# Nanobody substitutions against a glyoxalase-like domain protein

The target was a glyoxalase-like domain protein from the Terrabacteria group.

Target sequence: MSEPTPAPVNTVTWWELPVTDLDQAKSFYGAVFGWTFTPFGEGYEGILNGSEMIGGLWQAPELAPSDGIRVYVNVADLEATLAAAEAAGGTVRNTREEVGGDMGWWAQIVDPGGRLVGLCTDNAAA

Starting nanobody, numbered sequentially: EVQLVESGGGLVQTGDSLRLSCAASGSISSSSFVAWFRQAPGKQRELVARVIPGRGTYYADFAKVRFTISRDTAKQTVYLQMSSLRPEDTAVYYCAVRRSGRTYWGQGTQVTVSS

A model of the two together, with the target as the first chain:
């Protein structure tokens, strides 16, 4: 019997690695980890380990040394999470926006150290 | 055992419309990417459309006027609405969805457009 498994909340569901030279990065990570890559939109490659698309490789116009992996955390209550982030010393980069294609909503916060974290949810605003 | 099942393919004439469906046994949550790919005989699989958080919807050039990706969360189903079909759209169409840290691929549905 096939049972649906709900998406876990407060768990990273996606991540992206920004790079300035997409071909160089594909060559490096292919050589080191055996990853392969599939075009996933202009300037964006899906990272494959076998049949698993484990994240995204994204060409950025420039990259500071502190730039790193972007993660997206699935949350139950987007607005409550944004409020909790501000109460804990972070800032809201953007509030609720549609992902597109009726695929739910996303937002961004910045932690007290300046790190950007993405949030997403399937749940409409209360 | 979790699988994606595509449906809605078939033999149609140039100019016709089809809606492809991709049903999942689990959530196709907002945190997941959703994508449609196609593979024509003797060619490599190519991206048709995809949705990613923070980057919105992307359509390949051949698709961006004629095809629309969408989702019905109540039915846990992803759709590809195709219109103004052409013989060069003939291919096996696959959906791919990321859920709970895993990527699932459907087995494909054949679309054949007669000239």
């Amino acid at each position: 019997m096939s049972e649906p498994t709900p998406a876990p909340v407060n768990t990273v569901t996606w991540w992206e690695l920004p790079v300035t030279d997409l071909d160089q990065a594909k060559s490096f990570y292919g050589a080191v980890f055996g990853w392969t890559f599939t075009p996933f939109g202009e300037g964006y490659e899906g990272i494959l380990n076998g049949s698993e698309m484990i994240g995204g490789l994204w060409q950025a116009p420039e990259l500071a040394p502190s730039d790193g992996i972007r993660v997206y955390v699935n949350v139950a209550d987007l607005e409550a999470t944004l409020a909790a982030a501000e109460a804990a010393g972070g800032t809201v980069r953007n509030t609720r926006e549609e992902v597109g294609g009726d695929m739910g909503w996303w937002a961004q916060i910045v932690d007290p150290g300046g790190r950007l974290v993405g949030l997403c949810t399937d749940n409409a605003a209360a | 055992e979790v699988q994606l099942v595509e449906s809605g393919g078939g033999l149609v004439q140039t100019g016709d419309s089809l809606r492809l469906s991709c049903a999942a046994s689990g959530s196709i949550s907002s945190s997941s990417f959703v994508a449609w790919f196609r593979q024509a005989p003797g060619k490599q699989r190519e991206l048709v459309a995809r949705v990613i958080p923070g980057r919105g919807t992307y359509y390949a050039d051949f698709a961006k006027v004629r095809f629309t990706i969408s989702r019905d969360t109540a039915k846990q189903t992803v759709y590809l609405q195709m219109s103004s079909l052409r013989p060069e759209d003939t291919a096996v169409y696959y959906c791919a969805v990321r859920r709970s840290g895993r990527t699932y691929w459907g087995q494909g549905t054949q679309v054949t457009v007669s000239s």

All structures and binding effects were computed rather than measured, and may be mistaken.

## P53I, G54R and R55Y

In the binder's CDR2, P53 lay against target Y72, G54 grazed target Y72 and W106, and R55 formed a salt bridge with target E16 close to the like-charged R70. Predicted affinity rose with the three substitutions, and this mutant became the working design.

I53 extended the packing to target V99, W106 and C120. R54 hydrogen-bonded to target Y72 and Q108, despite nearing R70 itself, and Y55 bonded to target E16 and R70. Fuller packing and new hydrogen bonds probably both helped.

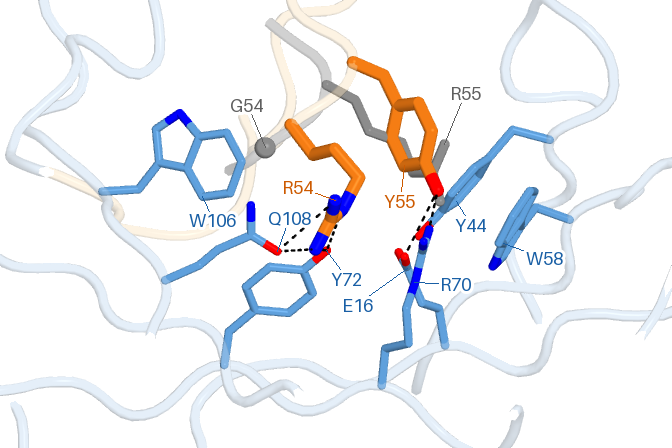
R55Y and G54R, with old side chains gray, new ones orange and target residues, including E16, R70, Y72 and Q108, blue. In every panel, a dashed line is a polar contact in that particular model; the text counts only contacts that most of the models share.

## R54H, Y58L and R99K

Binder R54 bonded to target Y72 and Q108, Y58 rested on target G41 and E42, and R99 in CDR3 bonded to the backbone of target T5. The mutant showed a large predicted loss and was dropped. No reliable pose emerged to explain it.

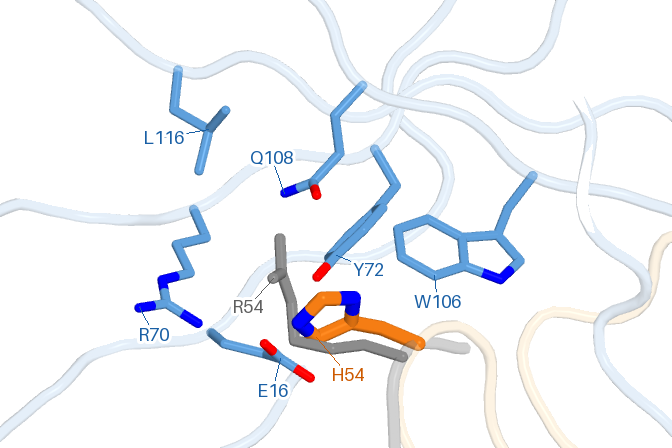
R54H beside target R70, Y72, W106 and Q108.

## S31R and S32N

In CDR1, S31 only skimmed the target around N74 and D122, while S32 leaned on target W14. Predicted affinity was essentially unchanged, so the working design stood.

R31 added a hydrogen bond to target N74 and a salt bridge to D122, and N32 bonded to target T13. The cost of stripping water from these polar groups may have offset the new bonds.

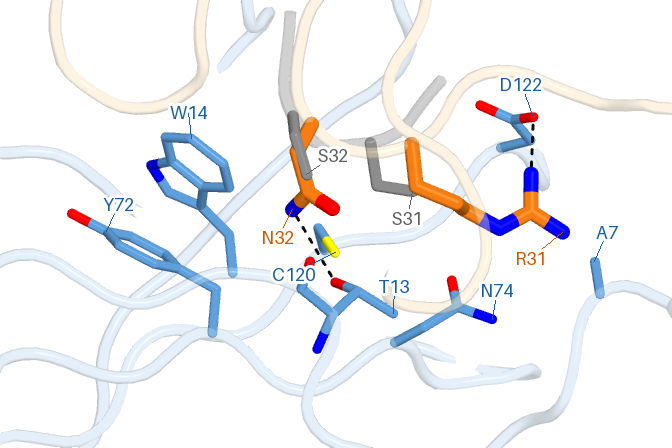
S31R and S32N with target T13, W14, N74 and D122.

## R54H and R99N

Binder R54 lay along target R70 and W106 while bonding to Y72 and Q108, and binder R99 reached the target's T5 backbone. This mutant was expected to be a weaker binder and was set aside.

H54 kept target Y72 and W106 but lost Q108, and N99 found no lasting partner. Shorter reach was a plausible cause at either position.

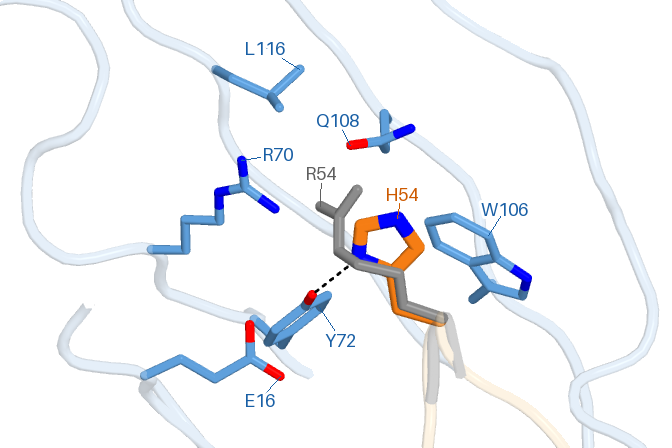
R54H among target E16, R70, Y72, W106 and Q108.

## G101V and T103I

In the binder's CDR3, G101 brushed target T13 and E52, and T103 hydrogen-bonded to target E52 and M53. Predicted affinity fell sharply, and neither substitution was kept.

The complex could not be modelled with confidence. Valine may have strained a turn that needed glycine, or isoleucine, having no hydroxyl, may have forfeited the bond to the target's M53 backbone.

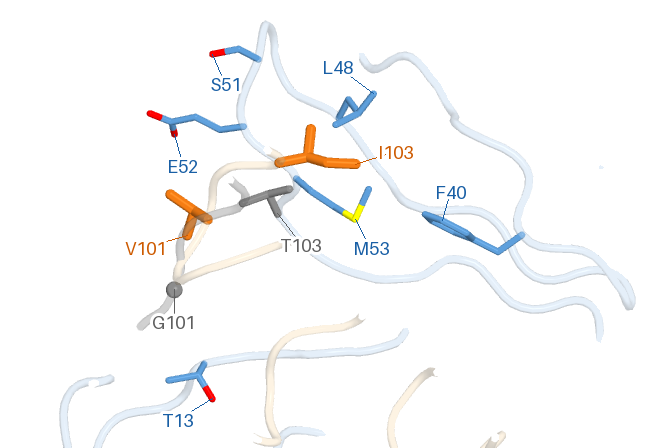
T103I and G101V near target T13, E52 and M53.

## S29G and Y58W

S29 in CDR1 hydrogen-bonded to target D122, and Y58 in CDR2 covered target G41 and E42. The substitutions brought no clear predicted gain or loss and were not carried forward.

G29 gave up the bond, W58 touched only target G41, and binder R98 lost its bond to target T13. These contacts seemed dispensable, unless opposing effects cancelled.

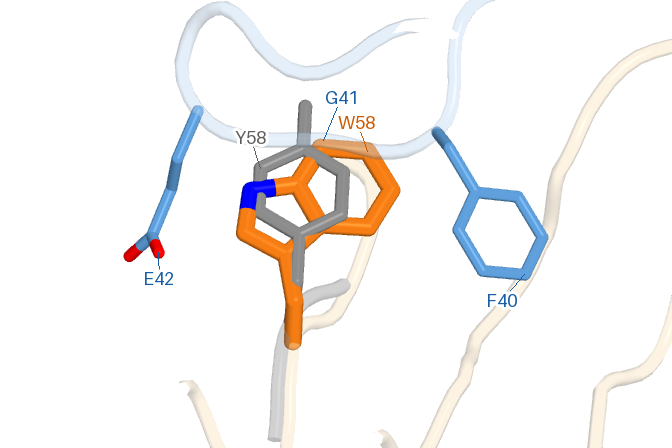
Y58W against target F40, G41 and E42.

## S31N and I53K

Binder S31 made only glancing contacts, whereas I53 nestled among target Y72, V99, W106 and C120. A large predicted loss followed, and the mutant was discarded.

There was no dependable pose to inspect. Placing a charged lysine in that hydrophobic pocket was the likelier cause, though it was not tested alone.

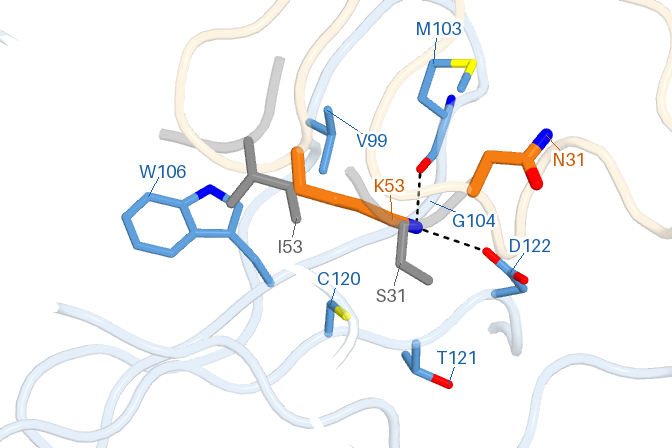
I53K and S31N with target V99, W106, C120 and D122.

## R54M and Y55I

Binder R54 hydrogen-bonded to target Y72 and Q108, and Y55 to target E16 and R70. Predicted affinity fell, leaving the working design as it was.

The mutant's placement was uncertain, but neither nonpolar side chain could have reproduced those bonds, which suggested that this patch needed polar partners.

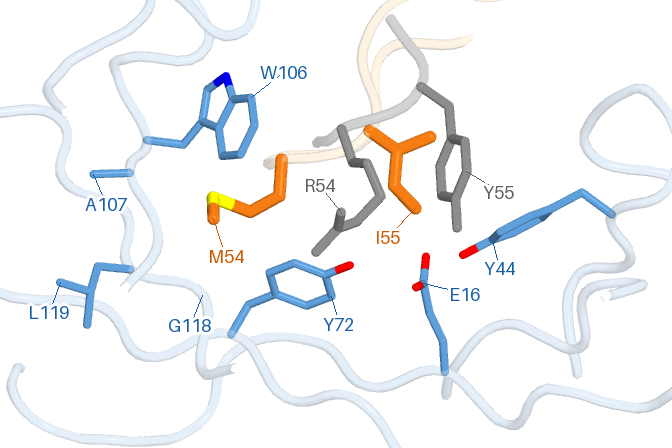
R54M and Y55I near target E16, Y44, Y72 and W106.

## S31R and V34M

In CDR1, S31 sat loosely by target N74 and D122, and V34 touched target M103. The pair gave a predicted gain and entered the working design.

R31 bonded to target N74 and paired with D122, while M34 spanned target G101 and M103. Because S31R had made no difference alongside S32N, methionine's longer reach into this loop may have mattered more, although V34M was never isolated.

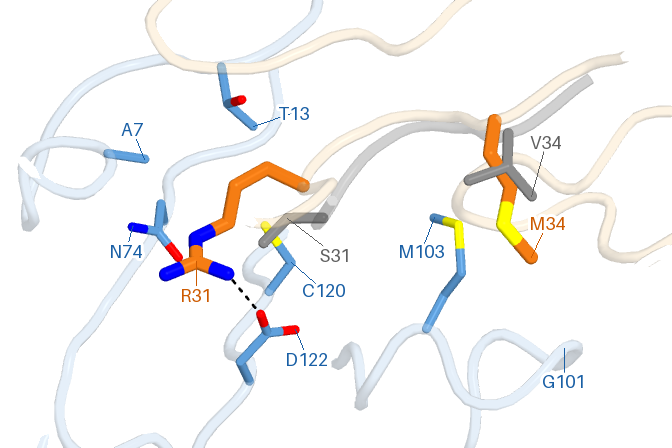
S31R and V34M with target N74, G101, M103 and D122.

## I53P, Y55R and R98W

Binder I53 contacted target Y72, W106 and C120, and Y55 bonded to target E16 and R70. R98 in CDR3 bonded to the target backbone at T13 and M53 and formed a salt bridge with E52. The mutant was expected to be a much weaker binder and was not retained.

P53 lost target W106, and R55 regained the salt bridge to target E16 but lost the bond to R70. W98 lost the bond to target T13 and the pairing with E52, while binder S32 let go of target T13 and W14. The damage may have been spread across the loops.

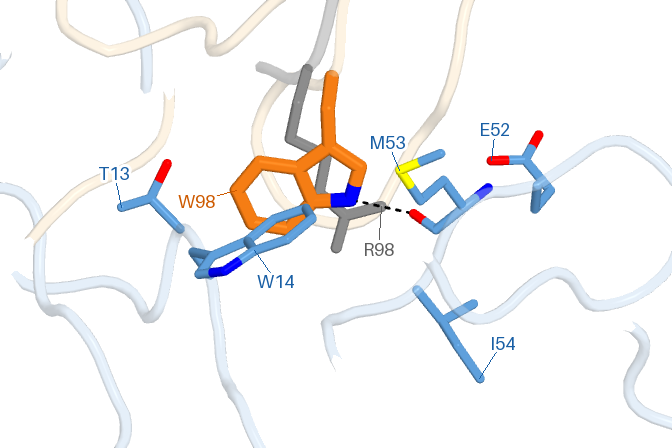
R98W beside target T13, W14, E52 and M53.

## S32D, I53P and R54G

Binder S32 now bonded to target T13, I53 occupied the hydrophobic pocket, and R54 bonded to target Y72 and Q108. Predicted affinity dropped steeply, so all three original residues stayed.

No trustworthy pose resulted. Undoing the CDR2 contacts or introducing a charge beside target W14 could each have contributed.

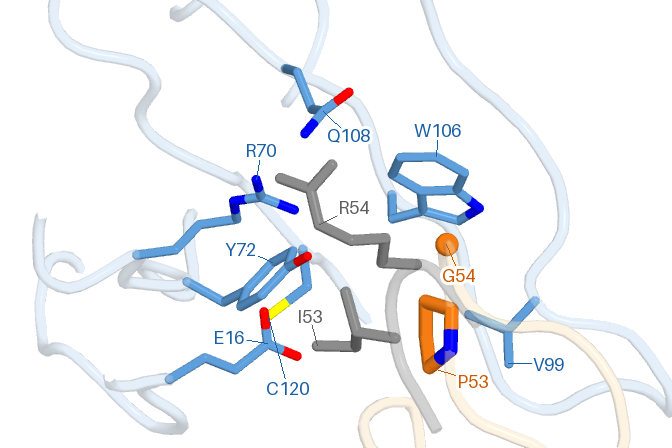
R54G and I53P with target Y72, W106, Q108 and C120.

## F33S

F33 in CDR1 sat against target W14, F40 and M53. This substitution alone caused a large predicted loss and was rejected.

The mutant had no convincing placement on the target. A small polar serine probably left a gap in this hydrophobic cluster.

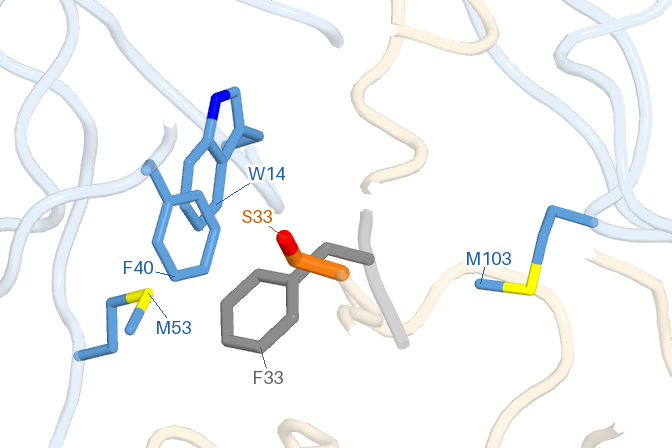
F33S among target W14, F40 and M53.

## I52L

I52 in CDR2 contacted target W14, F40 and Y44. The leucine mutant was expected to be a stronger binder and became the working design.

L52 touched the same aromatic residues. Elsewhere, binder T103 gained contact with target E52, while binder R50 lost its bonds to target G41 and E42. These shifts did not explain the result, though leucine's branching may have fitted the rings better.

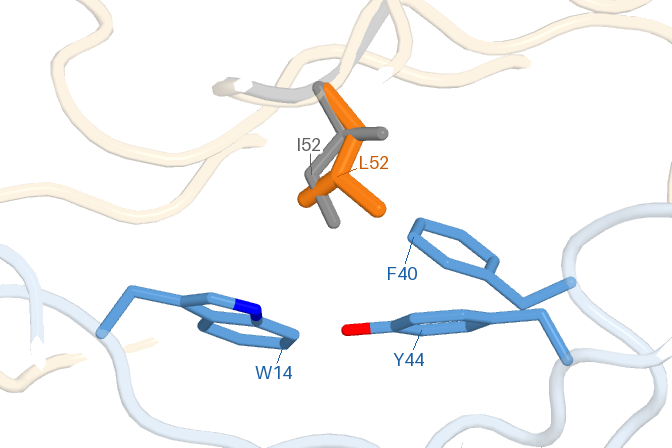
I52L against target W14, F40 and Y44.

## S32N and R99Y

Binder S32 bonded to target T13 and touched W14, while binder R99 bonded to the target's T5 backbone and lay along P6 and A7. Predicted affinity rose, and both substitutions were kept.

N32 bonded to target T13 and packed against it and W14, and Y99 retained only the backbone bond. In CDR2, I53 regained target V99, and R54 formed a salt bridge with target E16 as Y55 released it. Since S32N had been neutral alongside S31R, the gain may have reflected Y99 or a subtle reseating in the newer background.

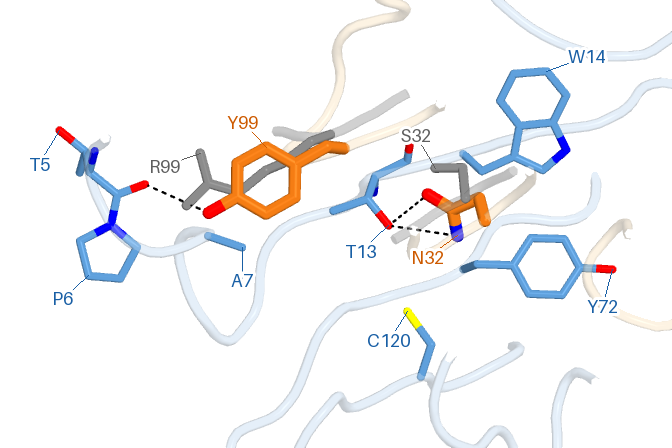
S32N and R99Y with target T5, P6, A7, T13 and W14.

## S30V, I53W and R54L

Binder S30 touched target M103, I53 filled the pocket by target W106, and R54 engaged target E16, Y72 and Q108. The predicted loss was large, and the mutant went no further.

Without a credible pose the cause stayed open. Tryptophan may have overfilled the pocket, and leucine could not have supplied arginine's polar bonds.

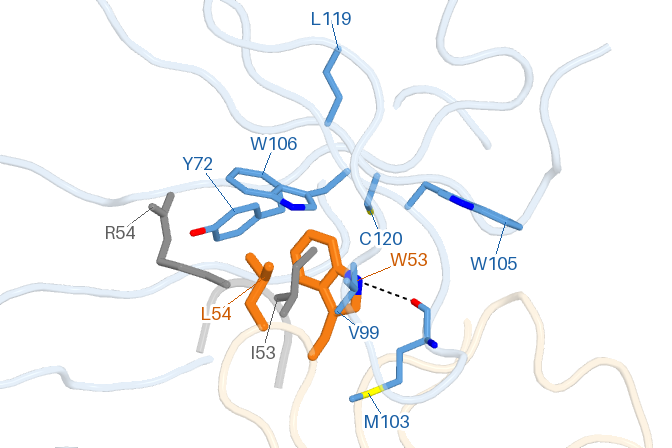
I53W and R54L near target Y72, V99, W106 and C120.

## F33L

Binder F33 bridged target W14, F40 and M53. With leucine, predicted affinity fell, so phenylalanine remained.

L33 held target W14 and F40 but no longer reached M53. The loss was milder than with serine, suggesting that both hydrophobicity and size mattered here.

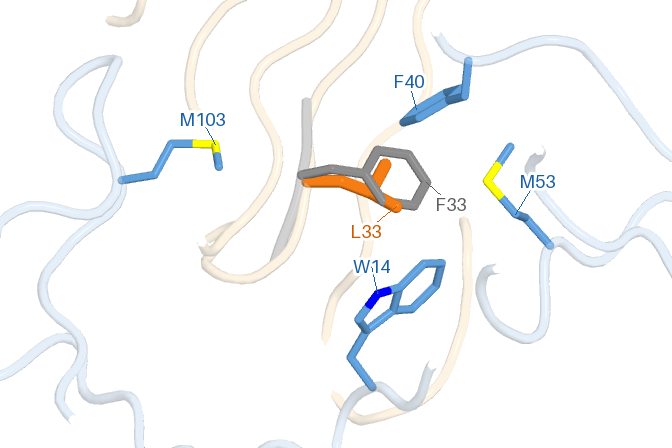
F33L beside target W14, F40 and M53.

## What the predictions favored

The best design came from the S32N and R99Y mutant and also carried S31R, V34M, I52L, P53I, G54R and R55Y. It was expected to be a much stronger binder than the start, with moderate confidence in its modelled interface.

Final sequence: EVQLVESGGGLVQTGDSLRLSCAASGSISSRNFMAWFRQAPGKQRELVARVLIRYGTYYADFAKVRFTISRDTAKQTVYLQMSSLRPEDTAVYYCAVRYSGRTYWGQGTQVTVSS

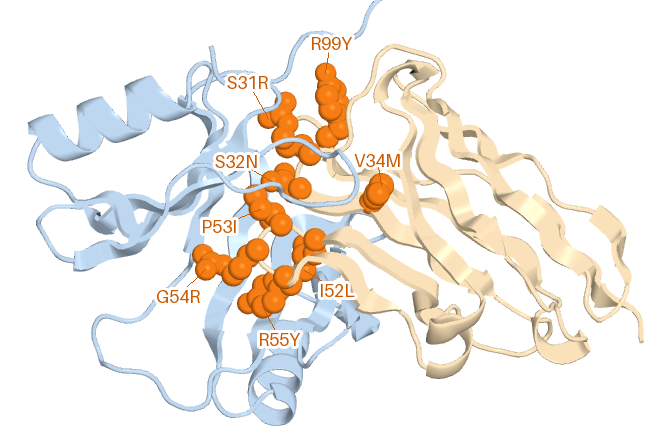
The final complex, with the target pale blue, the binder pale orange and side chains that differ from the start as orange spheres.

The predictions favored a hydrophobic core on target W14, F40, Y44 and M53, met by phenylalanine at binder position 33 and leucine at 52. Only these two preferences rested on single substitutions.

Combined substitutions pointed to a medium-sized aliphatic residue at binder position 53, for the pocket formed by target Y72, V99, W106 and C120. Beside it, binder R54 and Y55 suited the polar patch of target E16, R70 and Q108. The favored CDR1 placed R31 by target D122, N32 by target T13 and M34 along target M103. The favored CDR3 kept G101 small and bonded to the target backbone through R98, Y99 and T103. Binder positions 29 and 58 appeared more tolerant.

The predictions disfavored shrinking binder F33. They also went against mutants with charge, great bulk or proline at binder position 53, shorter side chains at 54, or hydrophobic replacements at 98, 101 and 103, though each of those changes came with others.